A nanobody against Helicobacter fennelliae NAD(P)H-flavin oxidoreductase

Target, NAD(P)H-flavin oxidoreductase (possibly a single domain of it): MIILARKNADLHPQSTYITHMMNDIHGLNAEAQSLRRGFFDTFQKDHFCFYNNDPKIFDWACKQCYIALGNMLSVAGLLGVDSLPIEGFNHAQVEEILADSGLLDSKHFGVAVMCAFGFRLNEPKHAKTRQSLESITRFV

Starting nanobody (VHH): EVQLVESGGGLVQAGESLRLSCAASGSLLFVLRVGWYRQPPGKQREGVAAIHFNGKLNYAESVKGRFAISKANAKNTVYLQMNSLRPEDTAVYYCKVNTIQNIYWGQGTQVTVSS

This is the structural model for those sequences.
Amino acid sequence: MIILARKNADLHPQSTYITHMMNDIHGLNAEAQSLRRGFFDTFQKDHFCFYNNDPKIFDWACKQCYIALGNMLSVAGLLGVDSLPIEGFNHAQVEEILADSGLLDSKHFGVAVMCAFGFRLNEPKHAKTRQSLESITRFV
Amino acid sequence: EVQLVESGGGLVQAGESLRLSCAASGSLLFVLRVGWYRQPPGKQREGVAAIHFNGKLNYAESVKGRFAISKANAKNTVYLQMNSLRPEDTAVYYCKVNTIQNIYWGQGTQVTVSS
């Protein structure tokens, strides 16, 4: 599985994608669209400070993809399916090949992350390890 | 480690056919594209044919209709069928594999087409 994130071409407050979402998917009238576009403009300019910063916008979009990845990993565990998140790949090479194969519109999308799913033939050579929840968490 | 091994090169006369094979000596994971490149005498290496992981095929314009790339998944082998060979097809032919991480090249096999 290859997870794609949207780029500024779709995430710009004035983009045709944002207009399509408000008009055709959410069914907002013109006044509501104008108001929401204004909030999104303020969000990018003042709250997150990434307006027209393509690298930061793509990184933000990738963070949204990682929420979905987290859900997929949890559901896989509940279903007894093995999963492997993959970040160790050459982004430029993978995106070039996906575009050349007709699977990626690189103006509008980039690769955020990959994940493999399947069933084990053998037990893992090494047990999974993580820092304790207590070592990385503070409750207030 | 993985090694790519080409075979099927040789000396042929113009108009004849050859079939090249490329086999991997180990396991390759997450393969995106497999293809053939060639280096004519005194020239730069150029792309010949490729198979993408979604099945899309690419060919150089100079070989369209004469060459056919295919693969046998059960044998982990890629083929290049070269028909109607011309003297300008004379080159060292290389197998290339792109994975999500790495690029692998074979050592090459010589194809010589005499007029």

The site centres on a helical stretch of the target that offers hydrophobic Val94, Ile97 and Leu98, polar Gln93 and Ser101, and acidic Glu96 and Asp100. Strand residues Ile86 and Met114 and the loops at Gly88 to Asn90 and Gly102 to Leu103 complete it. All three CDRs of the binder reach this surface. Residues are numbered sequentially along each chain, without an antibody numbering scheme.

All structures and binding outcomes here are computed predictions, and none comes from an experiment. Each trial applies its swaps to the incumbent, the best design so far, and they carry forward only if the variant takes its place.

Trial 1 is R33F/H52R. Computationally, this binder compares very unfavorably with the incumbent. In the starting design, binder Arg33 in CDR1 forms salt bridges with target Glu96 and Asp100 and rests against Ile97, while binder His52 in CDR2 hydrogen-bonds to target Asp100. The variant has no reliable placement. Phenylalanine cannot pair with the acids, and an arginine at 52 apparently does not compensate.

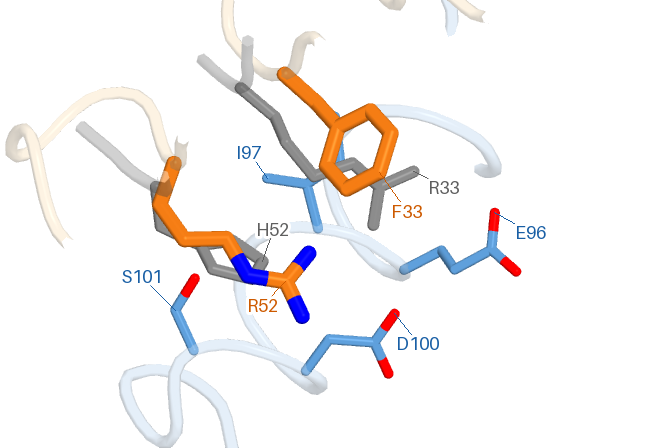
R33F and H52R beside target Glu96, Ile97, Asp100 and Ser101, with old side chains in gray, new ones in orange and target residues in blue. Each close-up shows one of several predicted models, with close polar atoms joined by dashes; only those that persist from model to model count as bonds in the text.

Trial 2 is F53G/Q101D, and the prediction is weakened binding. Glycine removes the binder ring that lies against target Leu98 and Leu103. Binder Asp101 only grazes the target loop where glutamine hydrogen-bonds to the Gly88 backbone. Binder Arg33 also loses its salt bridge to target Glu96, and binder Asn54 and Lys56 lose their bonds to the target backbone, suggesting a wider loosening.

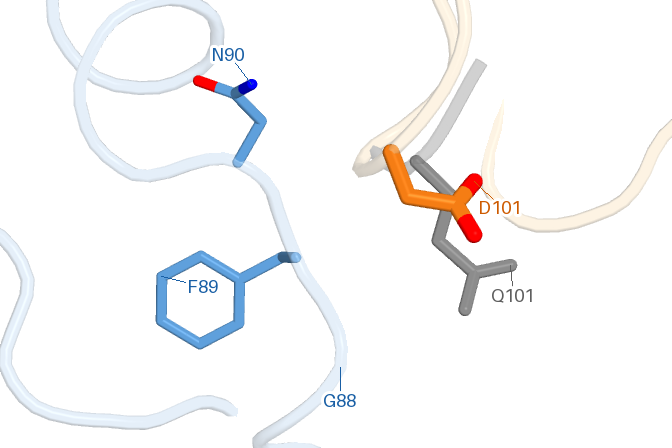
Q101D beside target Gly88, Phe89 and Asn90.

In trial 3, with F53Y/N98S in place, predicted binding is far weaker than the incumbent's. Tyrosine adds a hydroxyl where binder Phe53 meets target Leu98 and Leu103, and serine shortens the binder side chain that touches target Ile97. Either could disturb the packing, but the modelled complex is too uncertain to say which.

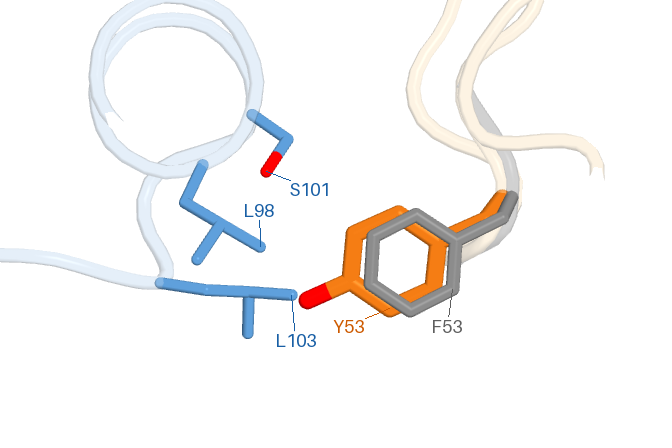
F53Y, laid onto the earlier design's pose, beside target Leu98, Ser101 and Leu103.

Trial 4 is R33K/N54Y, whose computed binding falls short of the incumbent's. Binder Tyr54 keeps asparagine's hydrogen bond to the target Ser101 backbone and its contact with Leu103. Binder Lys33, though still positive, finds no lasting partner, and binder His52 and Lys56 lose contacts too. Lysine may lack the reach and broad bonding head that let arginine span the target's acids.

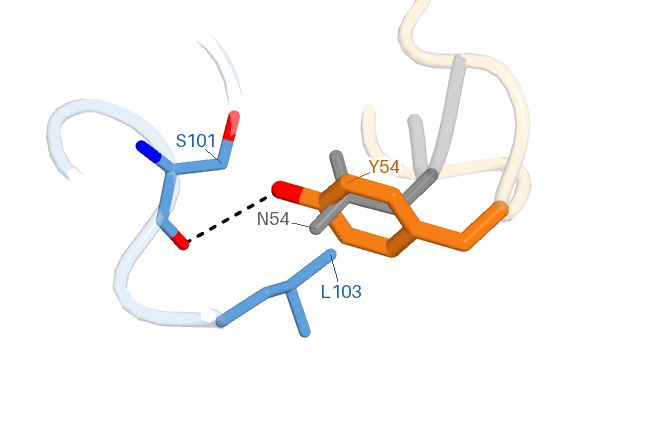
N54Y beside target Ser101 and Leu103.

Trial 5 is R33K/T99S, and the predicted effect is weaker binding. Binder Lys33 touches target Ile97 but makes no salt bridge. Binder Ser99 loses the backbone hydrogen bond that threonine makes to target Gln93, perhaps because the branched threonine helps hold CDR3 in shape. Either loss could account for the result.

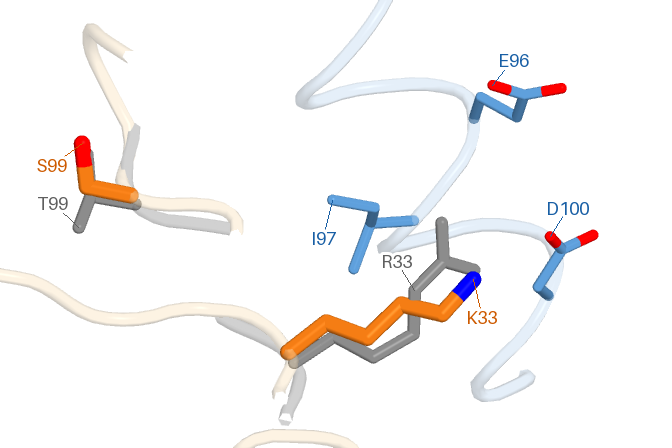
R33K and T99S with target Glu96, Ile97 and Asp100.

In trial 6, with L32K/K56R in place, binding is expected to be much weaker. Binder Leu32 sits against target Val94 and Ile97, and binder Lys56 hydrogen-bonds to the target Asp100 backbone. No dependable pose emerges for the variant. A charge on that hydrophobic patch seems more disruptive than an exchange of basic residues, although neither swap is tested alone.

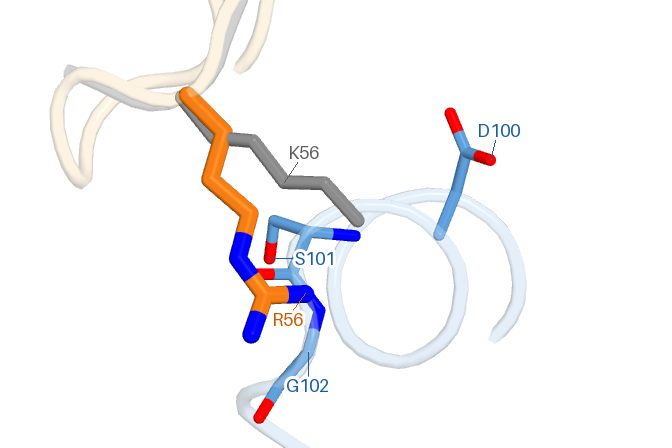
K56R, laid onto the earlier design's pose, beside target Asp100, Ser101 and Gly102.

Trial 7 is H52R/Q101M. Computationally, it binds far less favorably than the incumbent. The swaps replace the histidine that bonds to target Asp100 and the glutamine that bonds to the target Gly88 backbone. The new contacts cannot be determined, but arginine may be too long for histidine's space, and methionine has no side-chain hydrogen bond donor.

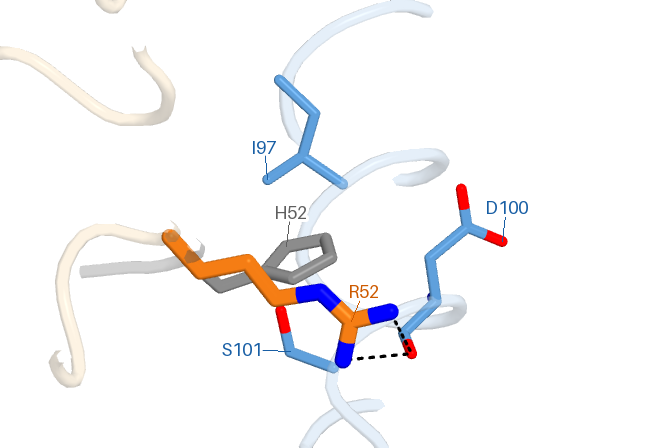
H52R beside target Ile97, Asp100 and Ser101.

Trial 8 is R33K/N98K, and the prediction is a large loss of binding. Binder Arg33 and Asn98 both lean on target Ile97, so the swaps may bring like charges together over a hydrophobic residue while giving up arginine's salt bridges. This remains an inference, since the variant is not placed with any certainty.

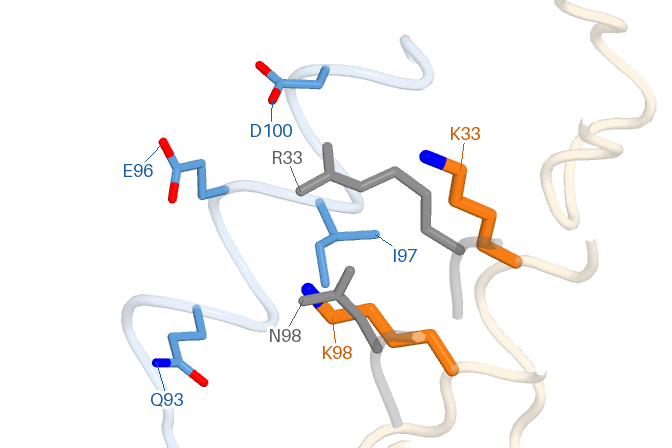
R33K and N98K beside target Gln93, Glu96, Ile97 and Asp100.

In trial 9, with R33L/H52N in place, predicted binding is about the same as for the incumbent, which stays. The binder adopts a different pose, with its Leu33 against target Ser101 and its Asn52 just brushing target Leu103. Neither position bonds to the acids any longer. These sparse contacts do not explain the tie, but it suggests that Arg33 can be dispensable in another pose.

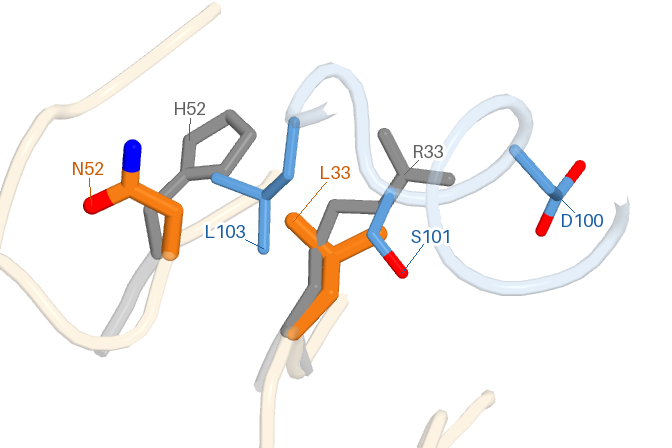
R33L and H52N beside target Asp100, Ser101 and Leu103, with the old binder laid onto the new pose.

Trial 10 is H52A/N54P, which compares unfavorably with the incumbent in modelled binding. The hydrogen bonds from these CDR2 positions to target Asp100 and the Ser101 backbone give way to glancing contacts, as neither alanine nor proline has a polar side chain. Binder Phe53 gains a backbone hydrogen bond to target Ser101 but leaves target Leu98, and binder Arg33 loses target Glu96. Proline may be reshaping the loop.

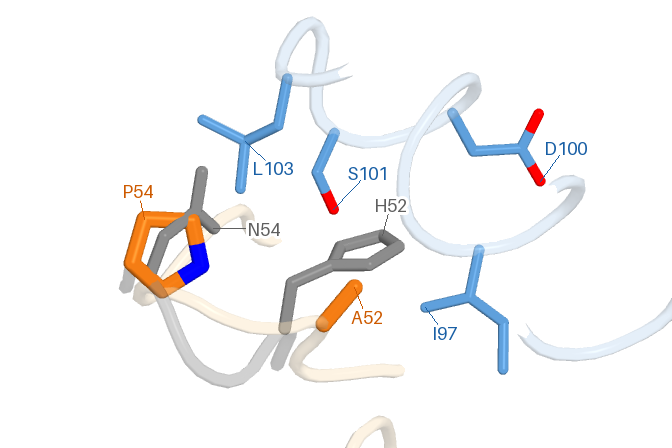
H52A and N54P beside target Ile97, Asp100, Ser101 and Leu103.

Trial 11 is F30R/R33K, and predicted binding drops sharply. Binder Phe30 ordinarily covers target Ile86, so arginine brings a charge to a hydrophobic contact. Lysine at 33 has already failed to reproduce the salt bridges in trials 4 and 5. Both swaps may contribute, though there is no trustworthy pose to check.

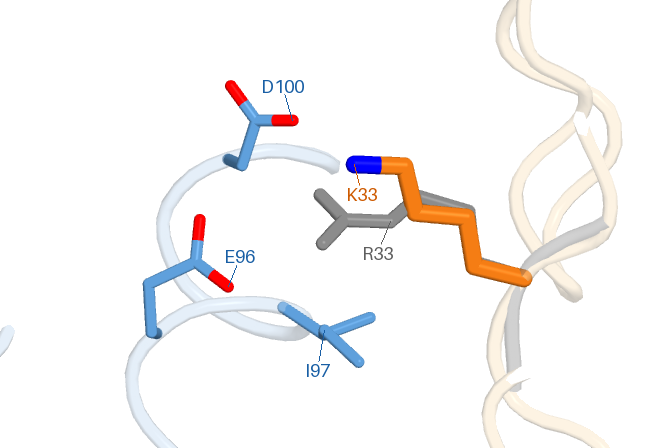
R33K, laid onto the earlier design's pose, beside target Glu96, Ile97 and Asp100.

In trial 12, with R33Y/H52N in place, computed binding is weaker than the incumbent's. The pose changes, and the bonds from these positions to the acids disappear. Binder Tyr33 lies against target Ser101, which binder Asn52 scarcely reaches. Only position 33 differs from trial 9, so alongside Asn52 leucine appears to fit better than the bulkier tyrosine.

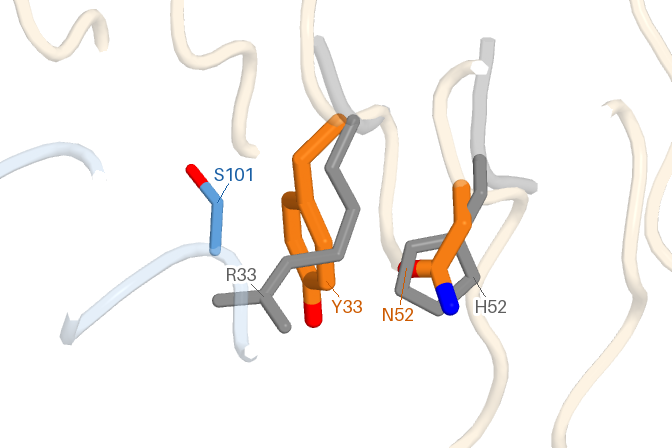
R33Y and H52N beside target Ser101, with the old binder laid onto the new pose.

Trial 13 is N98D/Q101N. Computationally, it binds more favorably than the incumbent and replaces it. Binder Asp98 keeps the contact with target Ile97. Binder Asn101 preserves the hydrogen bond to the target Gly88 backbone, while its packing shifts from Gly88 to Phe89. The shorter amide may suit this loop better, but the contacts show no role for the new negative charge, and neither swap can take the credit alone.

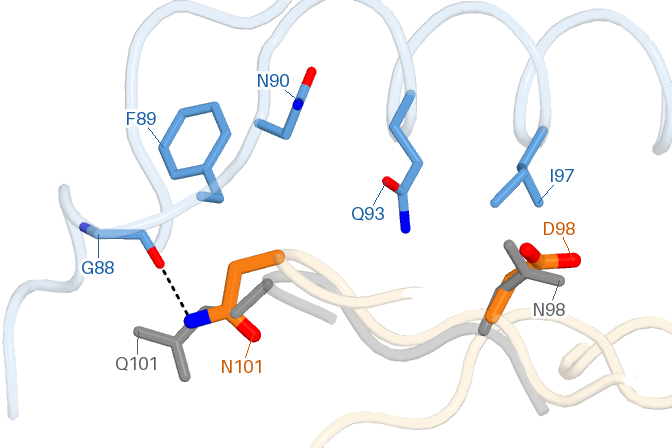
N98D and Q101N beside target Gly88, Phe89, Asn90, Gln93 and Ile97.

Trial 14 is N58K/I103T, and the prediction is improved binding, so these swaps join N98D/Q101N in the incumbent. Where binder Asn58 offers target Asp100 a hydrogen bond, Lys58 forms a salt bridge and also bonds to its backbone, which binder Lys56 stops doing. Binder Thr103 turns isoleucine's nonpolar contact with target Gln93 into a hydrogen bond. Both new side chains seem better matched to their partners.

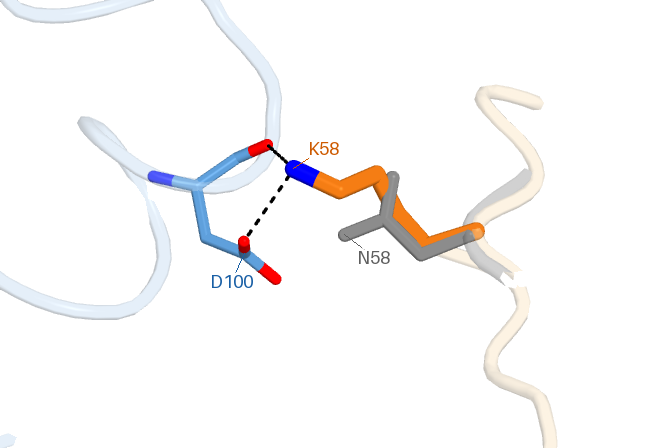
N58K beside target Asp100, with the old binder laid onto the new pose.

In trial 15, with R33Y/I100N in place, binding is predicted to be far weaker than the new incumbent's. Binder Ile100 nestles among target Phe89, Val94 and Met114, its backbone bonded to that of target Asn90. Asparagine would put a polar amide into this hydrophobic cluster, while tyrosine removes the charge at binder position 33. The variant's own contacts are unresolved.

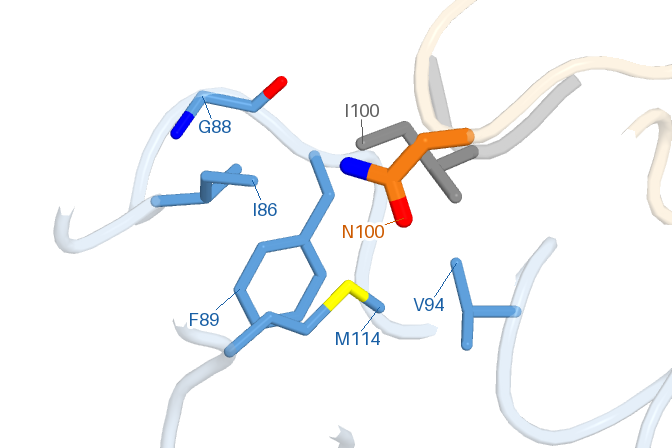
I100N, laid onto the earlier design's pose, beside target Ile86, Gly88, Phe89, Val94 and Met114.

Trial 16 is L32I/R33Y, whose computed binding compares very poorly with the incumbent's. Isoleucine stays hydrophobic but branches closer to the backbone, which could spoil the fit to target Val94 and Ile97. Tyrosine cannot replace arginine's salt bridges to target Glu96 and Asp100. No convincing pose is found, and the effects cannot be separated.

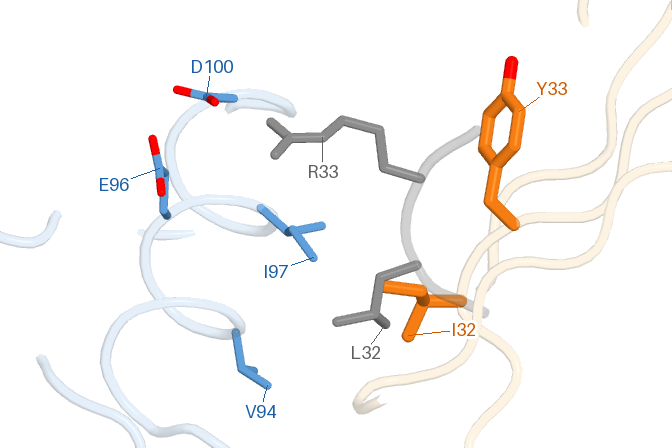
L32I and R33Y beside target Val94, Glu96, Ile97 and Asp100.

Trial 17 is K58L/T103I, and the prediction is reduced binding. Binder Leu58 hardly meets target Asp100, losing lysine's salt bridge and hydrogen bond. Binder Ile103 returns to resting on target Gln93 without bonding to it. This supports the reading of trial 14, but again does not show which position matters more.

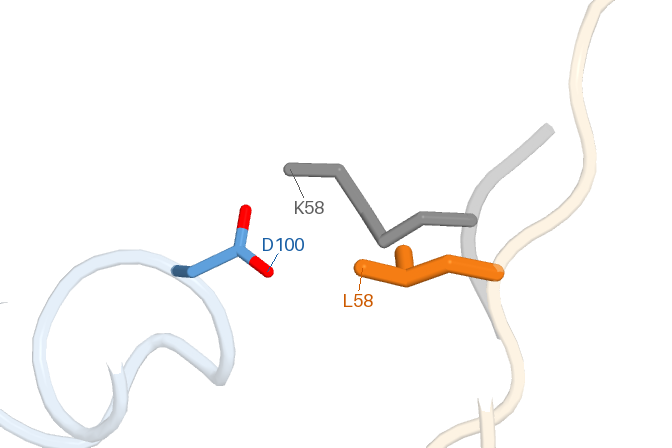
K58L beside target Asp100.

In trial 18, with L32F/K58D in place, expected binding is far weaker than the incumbent's. Aspartate puts a negative charge where lysine pairs with target Asp100, and phenylalanine may crowd the space that leucine fills against target Val94 and Ile97. Repulsion and crowding are both plausible, but the placement is too doubtful to confirm either.

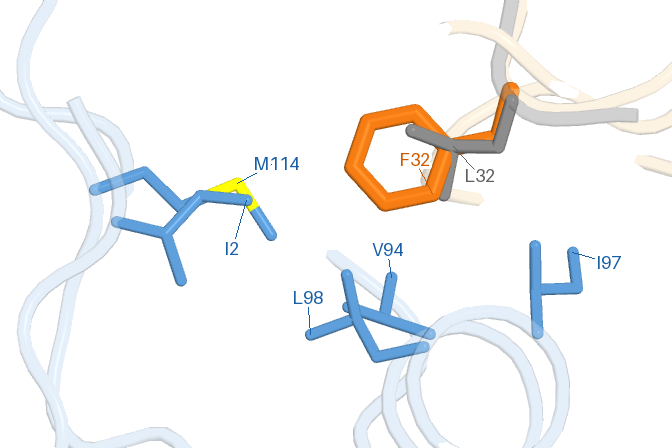
L32F beside target Ile2, Val94, Ile97, Leu98 and Met114.

The best design overall is that of trial 14, carrying N58K/N98D/Q101N/I103T. Its predicted binding is far better than the starting design's, with moderate confidence in the modelled interface. It also shows a hydrogen bond from the backbone of binder Asn102 to target Gln93 that is absent at the start.

Final nanobody: EVQLVESGGGLVQAGESLRLSCAASGSLLFVLRVGWYRQPPGKQREGVAAIHFNGKLKYAESVKGRFAISKANAKNTVYLQMNSLRPEDTAVYYCKVDTINNTYWGQGTQVTVSS

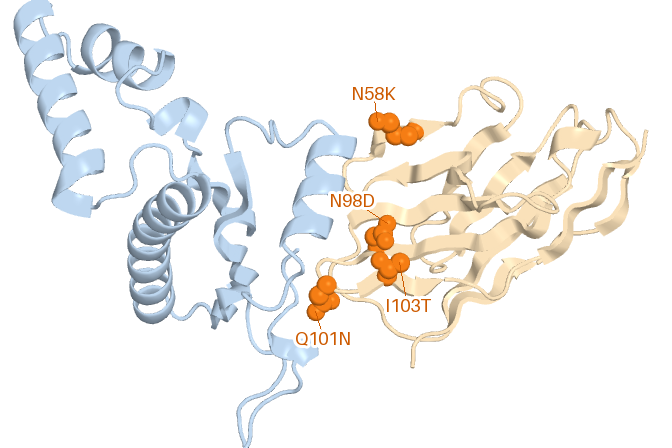
The whole final complex, with the target in pale blue, the binder in pale orange and the side chains changed by N58K/N98D/Q101N/I103T as orange spheres.

The predictions favor a binder that covers the target's nonpolar surface with hydrophobic side chains. Binder Phe30 meets target Ile86, binder Leu32 meets target Val94 and Ile97, binder Phe53 meets target Leu98 and Leu103, and binder Ile100 meets target Phe89, Val94 and Met114. Variants that change charge, polarity or shape at these positions all fare worse, though always alongside another swap.

At target Glu96 and Asp100, the predictions favor positive charge and hydrogen bonding, supplied by binder Arg33, His52 and Lys58, with binder Asn54 bonding to the nearby target Ser101 backbone. In CDR3 they favor compact polar residues around Ile100: Asp98 beside target Ile97, Asn101 at the target Gly88 backbone, and Thr99 and Thr103 at target Gln93.

On the same paired evidence, the binder residues to avoid are lysine or an aromatic at 33, arginine at 52, leucine or aspartate at 58, and serine or lysine at 98. The only variant that gives up Arg33 at no predicted cost binds in a different pose, so for this pose the predictions favor keeping the arginine.